The starting design was a 125-residue nanobody modelled against the bacterial hydrogenase maturation factor HypA.

Target sequence: MVGLWCCVHELSIAQSLVESVRAEMSGHADARVARIGLKVGDLSGVQPDALRFSFEIIVRGTELEQAALDIERVPLTCRCAACNTDFPVLDYRTCCPGCGGEAATPVSGGELQLTYLELE

Starting nanobody: EVQLQASGGGFVQPGGSLRLSCAASGYTSGIYIMGWFRQAPGKEREFVSAINLDVGGATYYADSVKGRFTISRDNSKNTVYLQMNSLRAEDTATYYCAPNKNRFGSYRPSAYDYWGQGTQVTVSS

A model of the two together, with the target as the first chain:
Amino acid sequence: MVGLWCCVHELSIAQSLVESVRAEMSGHADARVARIGLKVGDLSGVQPDALRFSFEIIVRGTELEQAALDIERVPLTCRCAACNTDFPVLDYRTCCPGCGGEAATPVSGGELQLTYLELE
Amino acid sequence: EVQLQASGGGFVQPGGSLRLSCAASGYTSGIYIMGWFRQAPGKEREFVSAINLDVGGATYYADSVKGRFTISRDNSKNTVYLQMNSLRAEDTATYYCAPNKNRFGSYRPSAYDYWGQGTQVTVSS
């Protein structure tokens, strides 16, 4: 059941991606999308491999069938509230390695963004 | 069904600061991104900033505002803020907030369905 739920989740995400690409292609009807650039953060809730698989299924037989996904993983990085130092989050602890402060906010890792289209 | 209230505009000298608010009320399920756009007289709406409402809260900025503007949110109030520092004359515009139901961020105004009323920001010496 968990595995089936995961597949359905990423299919919905892949459909949203297709909709976004098609919206960006408005006015470019005679161009073909060769590559789709994405940023996918560690906290986005989206697994890149599952998204790629779901995308390939959804676009089969469509104008996007030959489009390649270029997925950039974005790691979780936090900023210390006390000293403003940015640090990568390891082992789910957010203690600032520079000052030991316990209050921190994410500055990266939540991304789910269409960053570019390469047309041909 | 979604009601958006943009506020916080005003008159400010160059180099000054303003904080805009966008409060959402009504049915907000299925909204993944809140975006800020601006429109100067005689120009088209242009992207300013956006924030994901999902976990992680990723933020996006137009190049013209990076380093000067900061977008943030208060989940308990369904409110998004735009802190605008080091304001310049070219920042003068009506500022609008808008929801986006697509999880993938978009800089295009056409990707946003409902805009609400804007708030005027005027930067002049």
């Amino acid at each position: 059941m968990v595995g089936l739920w995961c597949c359905v989740h990423e299919l919905s995400i892949a459909q949203s991606l297709v909709e976004s690409v098609r919206a960006e292609m408005s006015g470019h009807a005679d161009a073909r999308v060769a590559r789709i650039g994405l940023k996918v953060g560690d906290l986005s809730g989206v697994q890149p491999d599952a998204l790629r698989f779901s995308f390939e299924i959804i676009v089969r037989g469509t104008e996007l069938e030959q489009a390649a996904l270029d997925i950039e993983r974005v790691p979780l990085t936090c900023r210390c509230a006390a000293c403003n130092t940015d640090f990568p989050v390891l082992d789910y602890r957010t203690c600032c390695p520079g000052c030991g402060g316990e209050a921190a906010t994410p500055v990266s890792g939540g991304e789910l963004q269409l960053t570019y289209l390469e047309l041909e | 069904e979604v009601q958006l209230q943009a506020s916080g505009g005003g008159f400010v000298q160059p180099g000054g600061s303003l904080r805009l608010s966008c409060a959402a009320s009504g049915y907000t399920s299925g909204i993944y991104i809140m975006g800020w756009f601006r429109q100067a007289p005689g120009k088209e709406r242009e992207f300013v900033s956006a924030i994901n409402l999902d976990v992680g809260g990723a933020t996006y900025y137009a190049d013209s505002v990076k380093g000067r503007f900061t977008i943030s949110r208060d989940n308990s109030k369904n409110t998004v803020y735009l802190q605008m520092n080091s304001l310049r004359a070219e920042d003068t515009a009506t500022y609008y907030c808008a929801p986006n139901k697509n999880r993938f961020g978009s800089y295009r105004p056409s990707a946003y369905d409902y805009w609400g009323q804007g708030t005027q920001v005027t930067v002049s010496s």

Numbering runs sequentially along each chain, not by an antibody scheme. CDR3 made most of the contacts, with Phe104 lying between a target helix (Ile13, Ser16, Leu17) and the neighbouring strands (Leu38, Leu112, Gln113). The nanobody's Asn102, Arg103, Ser106 and Arg108 lined the helix, while Ala58 in CDR2 and framework Tyr60 met the target's Gly110 to Gln113 stretch.

All structures and binding effects here were computed rather than measured, and may be mistaken. Each mutant was built on, and compared with, the best design so far, called the template.

## Mutant 1

With Asn102 to Ala, Phe104 to Ile and Arg108 to Gly, predicted binding came out weaker than for the template. No reliable pose emerged. The original side chains had engaged the target's Ser16, the hydrophobic patch around Leu17, and Glu24, respectively, so shrinking all three probably removed too much surface.

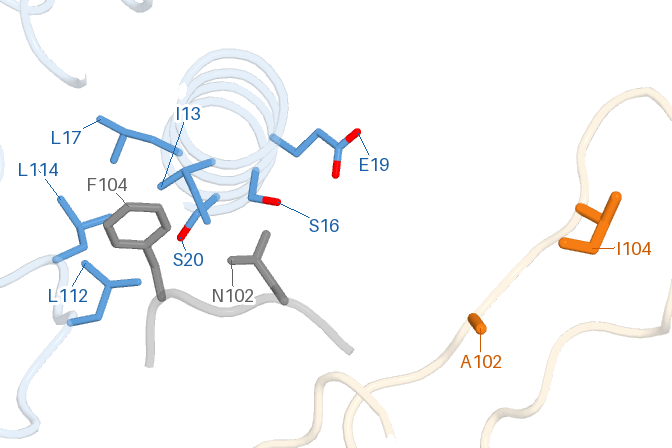
Phe104 to Ile and Asn102 to Ala, overlaid on the template's pose near target Ile13, Ser16 and Leu17, with old side chains gray, new ones orange and target residues blue. These views use one predicted model apiece and draw its polar contacts as dashes; the text counts only contacts that most of the models share.

## Mutant 2

Grafting Tyr107 to Arg onto the template left its predicted grip about the same. Both side chains only grazed the target's Gln113, so this CDR3 position apparently had little contact to lose.

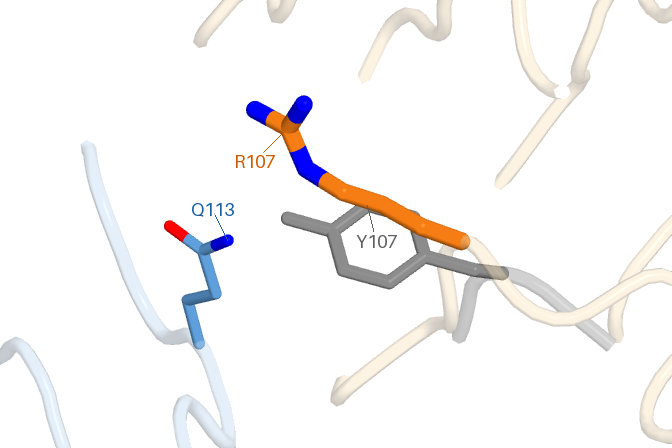
Tyr107 to Arg beside target Gln113.

## Mutant 3

Under Ala58 to Ser, Asn102 to Phe and Arg103 to Ile, modelled binding was impaired. The nanobody could not be placed with confidence. Phe could not replace the side-chain hydrogen bonding available to Asn102, which had bonded to the target's Ser16 backbone, but the three changes could not be separated.

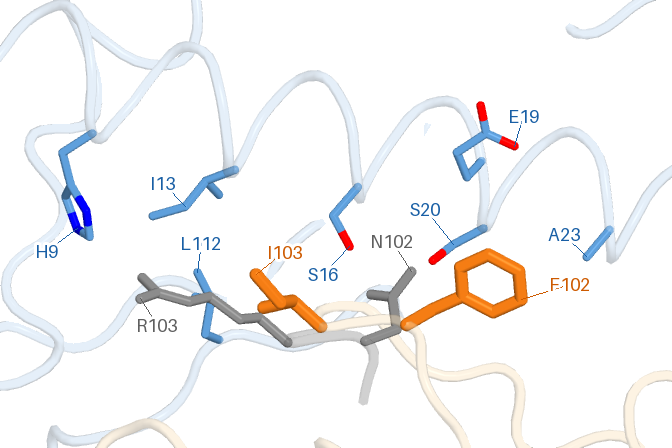
Arg103 to Ile and Asn102 to Phe near target Ile13, Ser16 and Glu19.

## Mutant 4

For Gly105 to Met, the computed interface was likely better than the template's. Gly had merely brushed the target strand, whereas Met made backbone-to-backbone hydrogen bonds with Leu112 and Leu114 and rested against Gln113. Replacing flexible glycine may have steadied CDR3 in a shape suited to strand pairing. This mutant became the template.

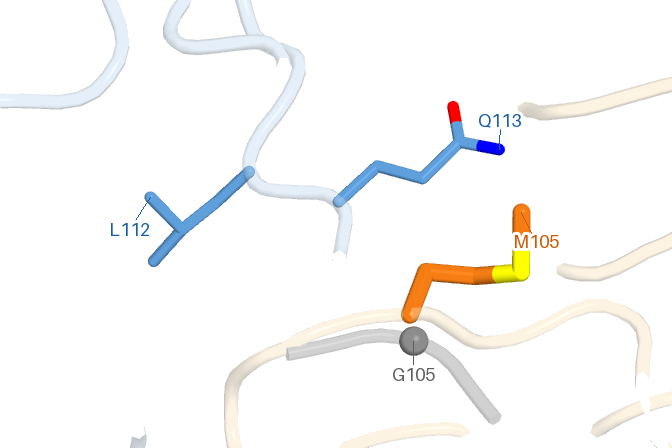
Gly105 to Met beside target Leu112 and Gln113.

## Mutant 5

The mutant with Ala58 to Phe, Phe104 to Lys and Ser106 to Ile trailed far behind the template in predicted binding. It found no convincing pose. Lys put a charge where a ring had met hydrophobic target residues, and Ile could not keep Ser106's hydrogen bond to the target's Glu24. Either could have contributed, as could the bulk at 58.

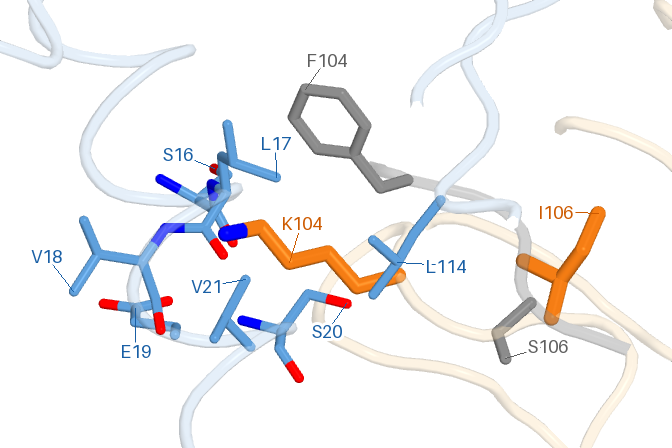
Phe104 to Lys and Ser106 to Ile, overlaid on the template's pose near target Leu17, Ser20 and Leu114.

## Mutant 6

With Asn102 to His, Phe104 to Trp and Ser110 to His, binding was predicted to be stronger. Trp kept every partner of Phe, reached further to the target's Val40 and Leu51, and hydrogen-bonded to the Ile13 backbone, as its indole NH allows. His102 traded Ser16 for packing against Glu19 and Ser20. His110 lay against and hydrogen-bonded to Glu24, which Ser had hardly reached, and the nanobody's Arg103 gained a backbone hydrogen bond to Ser16. The gain belonged to the set, and all three changes entered the template.

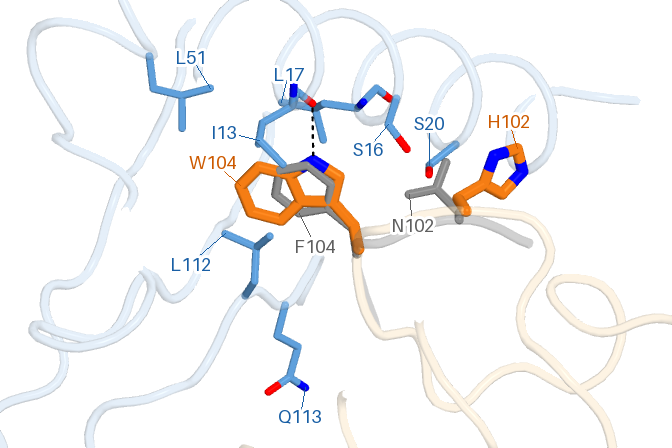
Phe104 to Trp and Asn102 to His among target Ile13, Leu17, Ser20 and Leu51.

## Mutant 7

Introducing His102 to Gln made little difference to the modelled grip. Gln gave up packing on the target's Ser20 but stayed against Glu19 and hydrogen-bonded to it and to Ser16. That looked like an even trade on this polar stretch of helix, and His stayed.

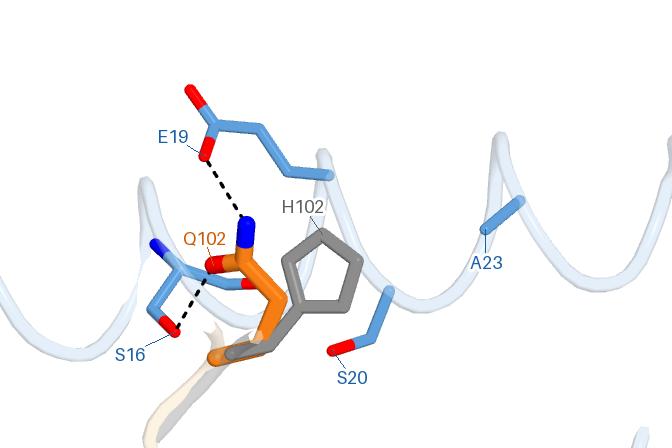
His102 to Gln beside target Ser16, Glu19 and Ser20.

## Mutant 8

Under Trp104 to Ile, predicted binding was severely impaired. Ile still met the target's Leu17 and Leu112 and picked up Leu114, but lost Ile13, Leu38, Val40 and Leu51, along with the hydrogen bond. Arg103's backbone bond to the target's Ser16 went too. Hydrophobicity alone seemed insufficient without the reach of a large ring.

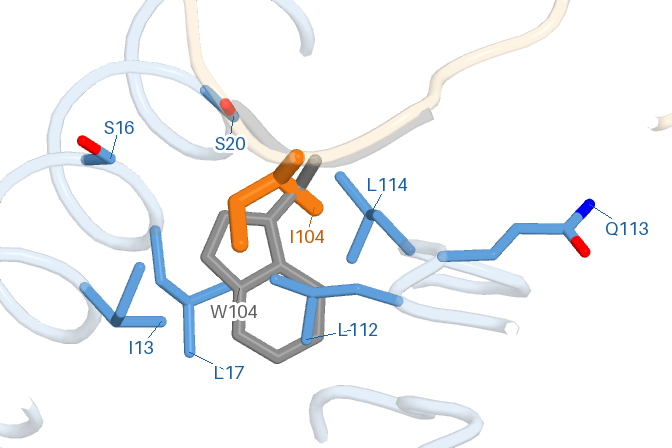
Trp104 to Ile among target Ile13, Leu17, Leu112 and Leu114.

## Mutant 9

For Arg103 to Thr, the modelled interface was likely much worse. Thr kept the packing on the target's Ile13 and the backbone bond to Ser16, and replaced packing on Ser16 with another hydrogen bond. So modest a difference in contacts did not explain so large a drop.

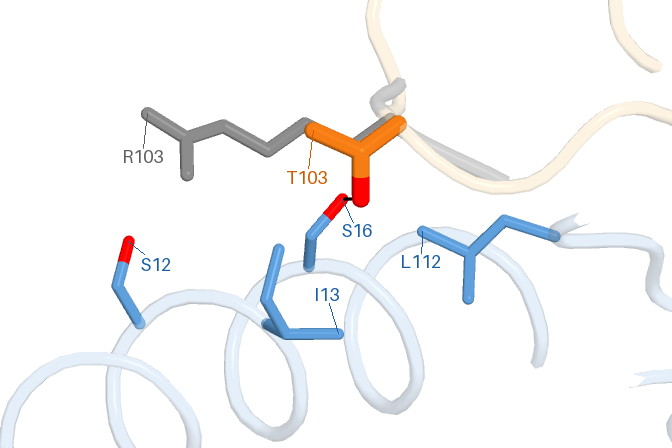
Arg103 to Thr beside target Ile13 and Ser16.

## Mutant 10

The mutant carrying His102 to Gln, Arg103 to Val and His110 to Ser resembled the template in predicted binding. Gln again hydrogen-bonded to the target's Ser16, and Val kept the backbone bond to that residue while packing against Ile13 and Leu112. Ser110 lost the hold on Glu24. Gains and losses may have cancelled, and the template was retained.

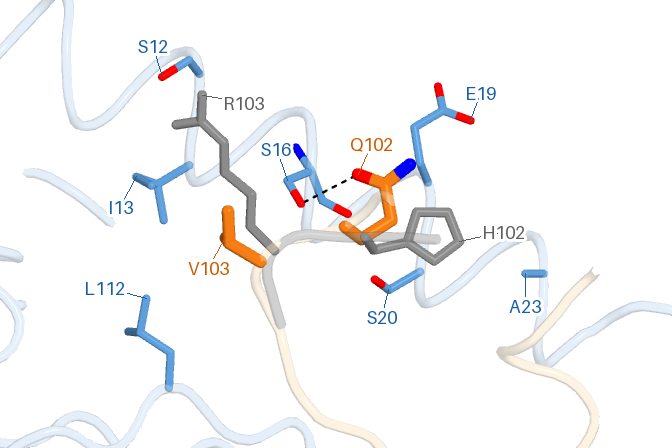
Arg103 to Val and His102 to Gln near target Ile13, Ser16, Glu19 and Leu112.

## Mutant 11

With His102 to Ile, computed binding came out weaker. Ile covered the same target residues, Glu19 and Ser20, so the difference was presumably chemical: a branched hydrocarbon suits that polar surface less well than His or Gln.

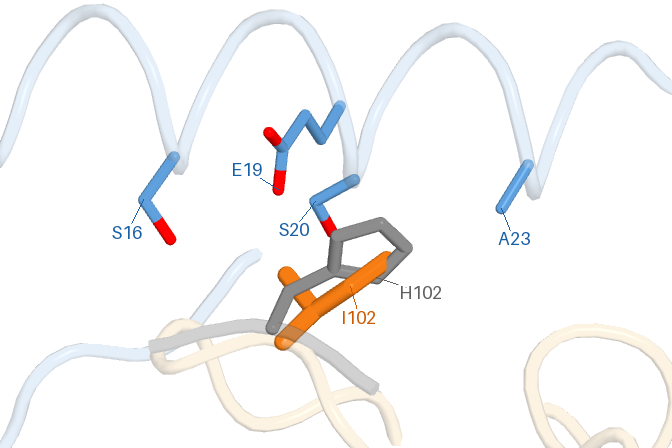
His102 to Ile beside target Glu19 and Ser20.

## Mutant 12

Putting Arg103 to Phe, Trp104 to Phe and Met105 to Ile onto the template greatly loosened its predicted grip. No dependable pose remained. Three consecutive residues that had hydrogen-bonded to the target's helix and strand were replaced at once. Phe104 had been compatible with the starting pose, so the neighbouring changes may have shared responsibility.

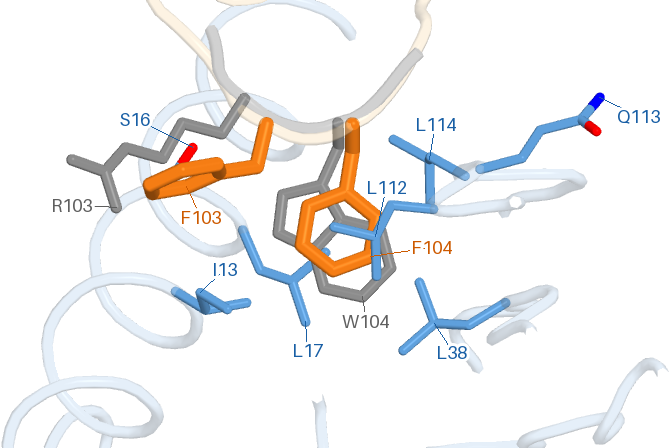
Trp104 to Phe and Arg103 to Phe near target Ile13, Leu17 and Leu112.

## Mutant 13

Under Trp104 to Gln, Ser106 to Lys and His110 to Trp, binding was expected to be badly impaired. The pose was too uncertain to assign contacts. Polar Gln was a plausible mismatch for the hydrophobic pocket that Trp104 had filled, though both other changes added bulk near the target's Glu24.

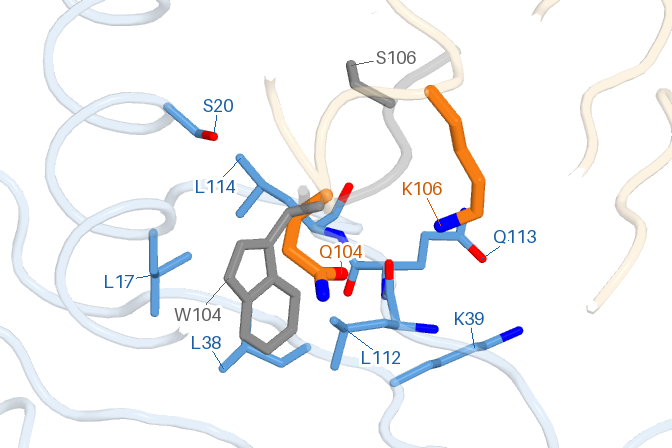
Trp104 to Gln and Ser106 to Lys, overlaid on the template's pose near target Leu17, Ser20 and Leu38.

## Mutant 14

For His102 to Ser, Arg103 to Leu and Met105 to Tyr, the predicted interface was likely poorer. Leu and Tyr kept their predecessors' contacts, including the backbone pairing with the target's Leu112 and Leu114, which therefore did not require Met. Ser hydrogen-bonded to Ser16 and Ser20 but lost the packing on Glu19 and Ser20, one possible cause among the three changes.

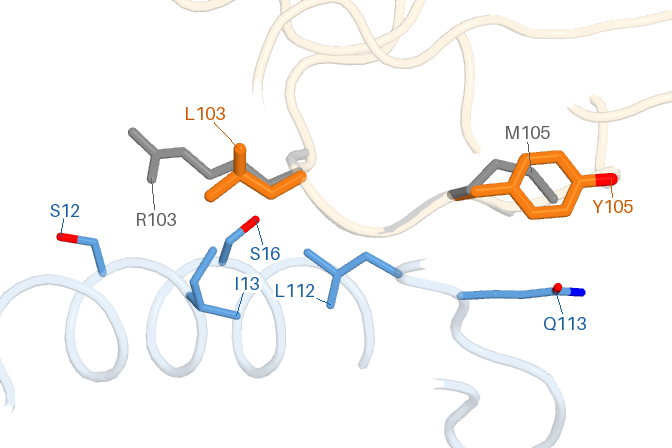
Arg103 to Leu and Met105 to Tyr near target Ile13, Ser16, Leu112 and Gln113.

## Mutant 15

The Tyr107 to Asp mutant surpassed the template in predicted binding. Tyr had skimmed the target's Thr115, and Asp only skimmed Gln113, so direct contacts did not account for the gain. An indirect effect on the shape of CDR3 was possible. Asp107 was carried forward.

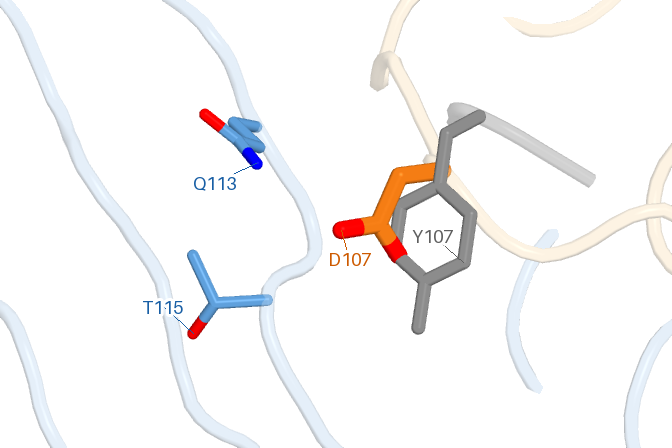
Tyr107 to Asp near target Gln113 and Thr115.

## Mutant 16

With Arg103 to Val, modelled binding came out far weaker. Val made only glancing contact with the target's Ile13, Ser16 and Leu112, and the loop rearranged. His102 left Glu19 and Ser20, and Met105 lost its backbone bond to Leu112. New contacts from Trp104 to Leu114, and from Met105 to Ser20 and Glu24, did not compensate. Val had been tolerated in mutant 10, so its effect apparently depended on the surrounding residues.

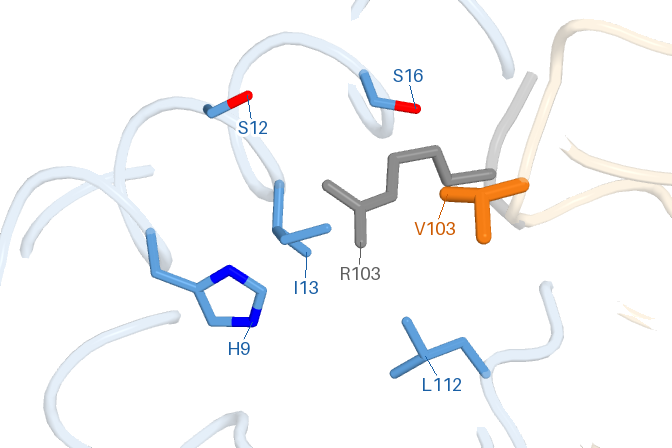
Arg103 to Val near target Ile13, Ser16 and Leu112.

## The final design

The best design was mutant 15, combining Asn102 to His, Phe104 to Trp, Gly105 to Met, Tyr107 to Asp and Ser110 to His. It was predicted to bind far better than the start, with moderate confidence in the interface.

Final nanobody: EVQLQASGGGFVQPGGSLRLSCAASGYTSGIYIMGWFRQAPGKEREFVSAINLDVGGATYYADSVKGRFTISRDNSKNTVYLQMNSLRAEDTATYYCAPNKHRWMSDRPHAYDYWGQGTQVTVSS

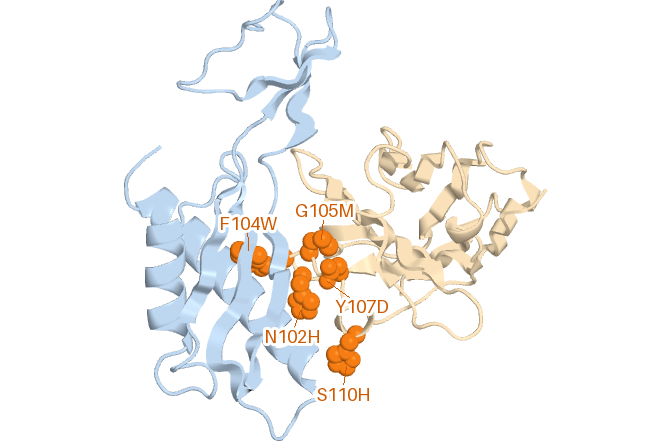
The final complex, with the target pale blue, the nanobody pale orange and the changed side chains as orange spheres.

The predictions favored a large aromatic at nanobody position 104, with Trp filling the pocket between the target's helix and strands and hydrogen-bonding to the Ile13 backbone. Beside it, they favored Met over Gly at 105, its backbone paired with the target's Leu112 and Leu114. Framework Tyr60 supported this strand by bonding to the Leu112 backbone.

Along the helix, they favored a medium-sized polar residue, His or Gln, at 102, and retaining Arg at 103. The target's Glu24 gathered hydrogen bonds from the nanobody's Ser106 and His110 and a salt bridge from Arg108, although none of these was tested alone. Asp was preferred at 107, for reasons the contacts left open.

The choices to avoid, on these predictions, were a smaller aliphatic or polar side chain at 104, a branched hydrophobe at 102, and Thr or Val as a lone replacement for Arg103.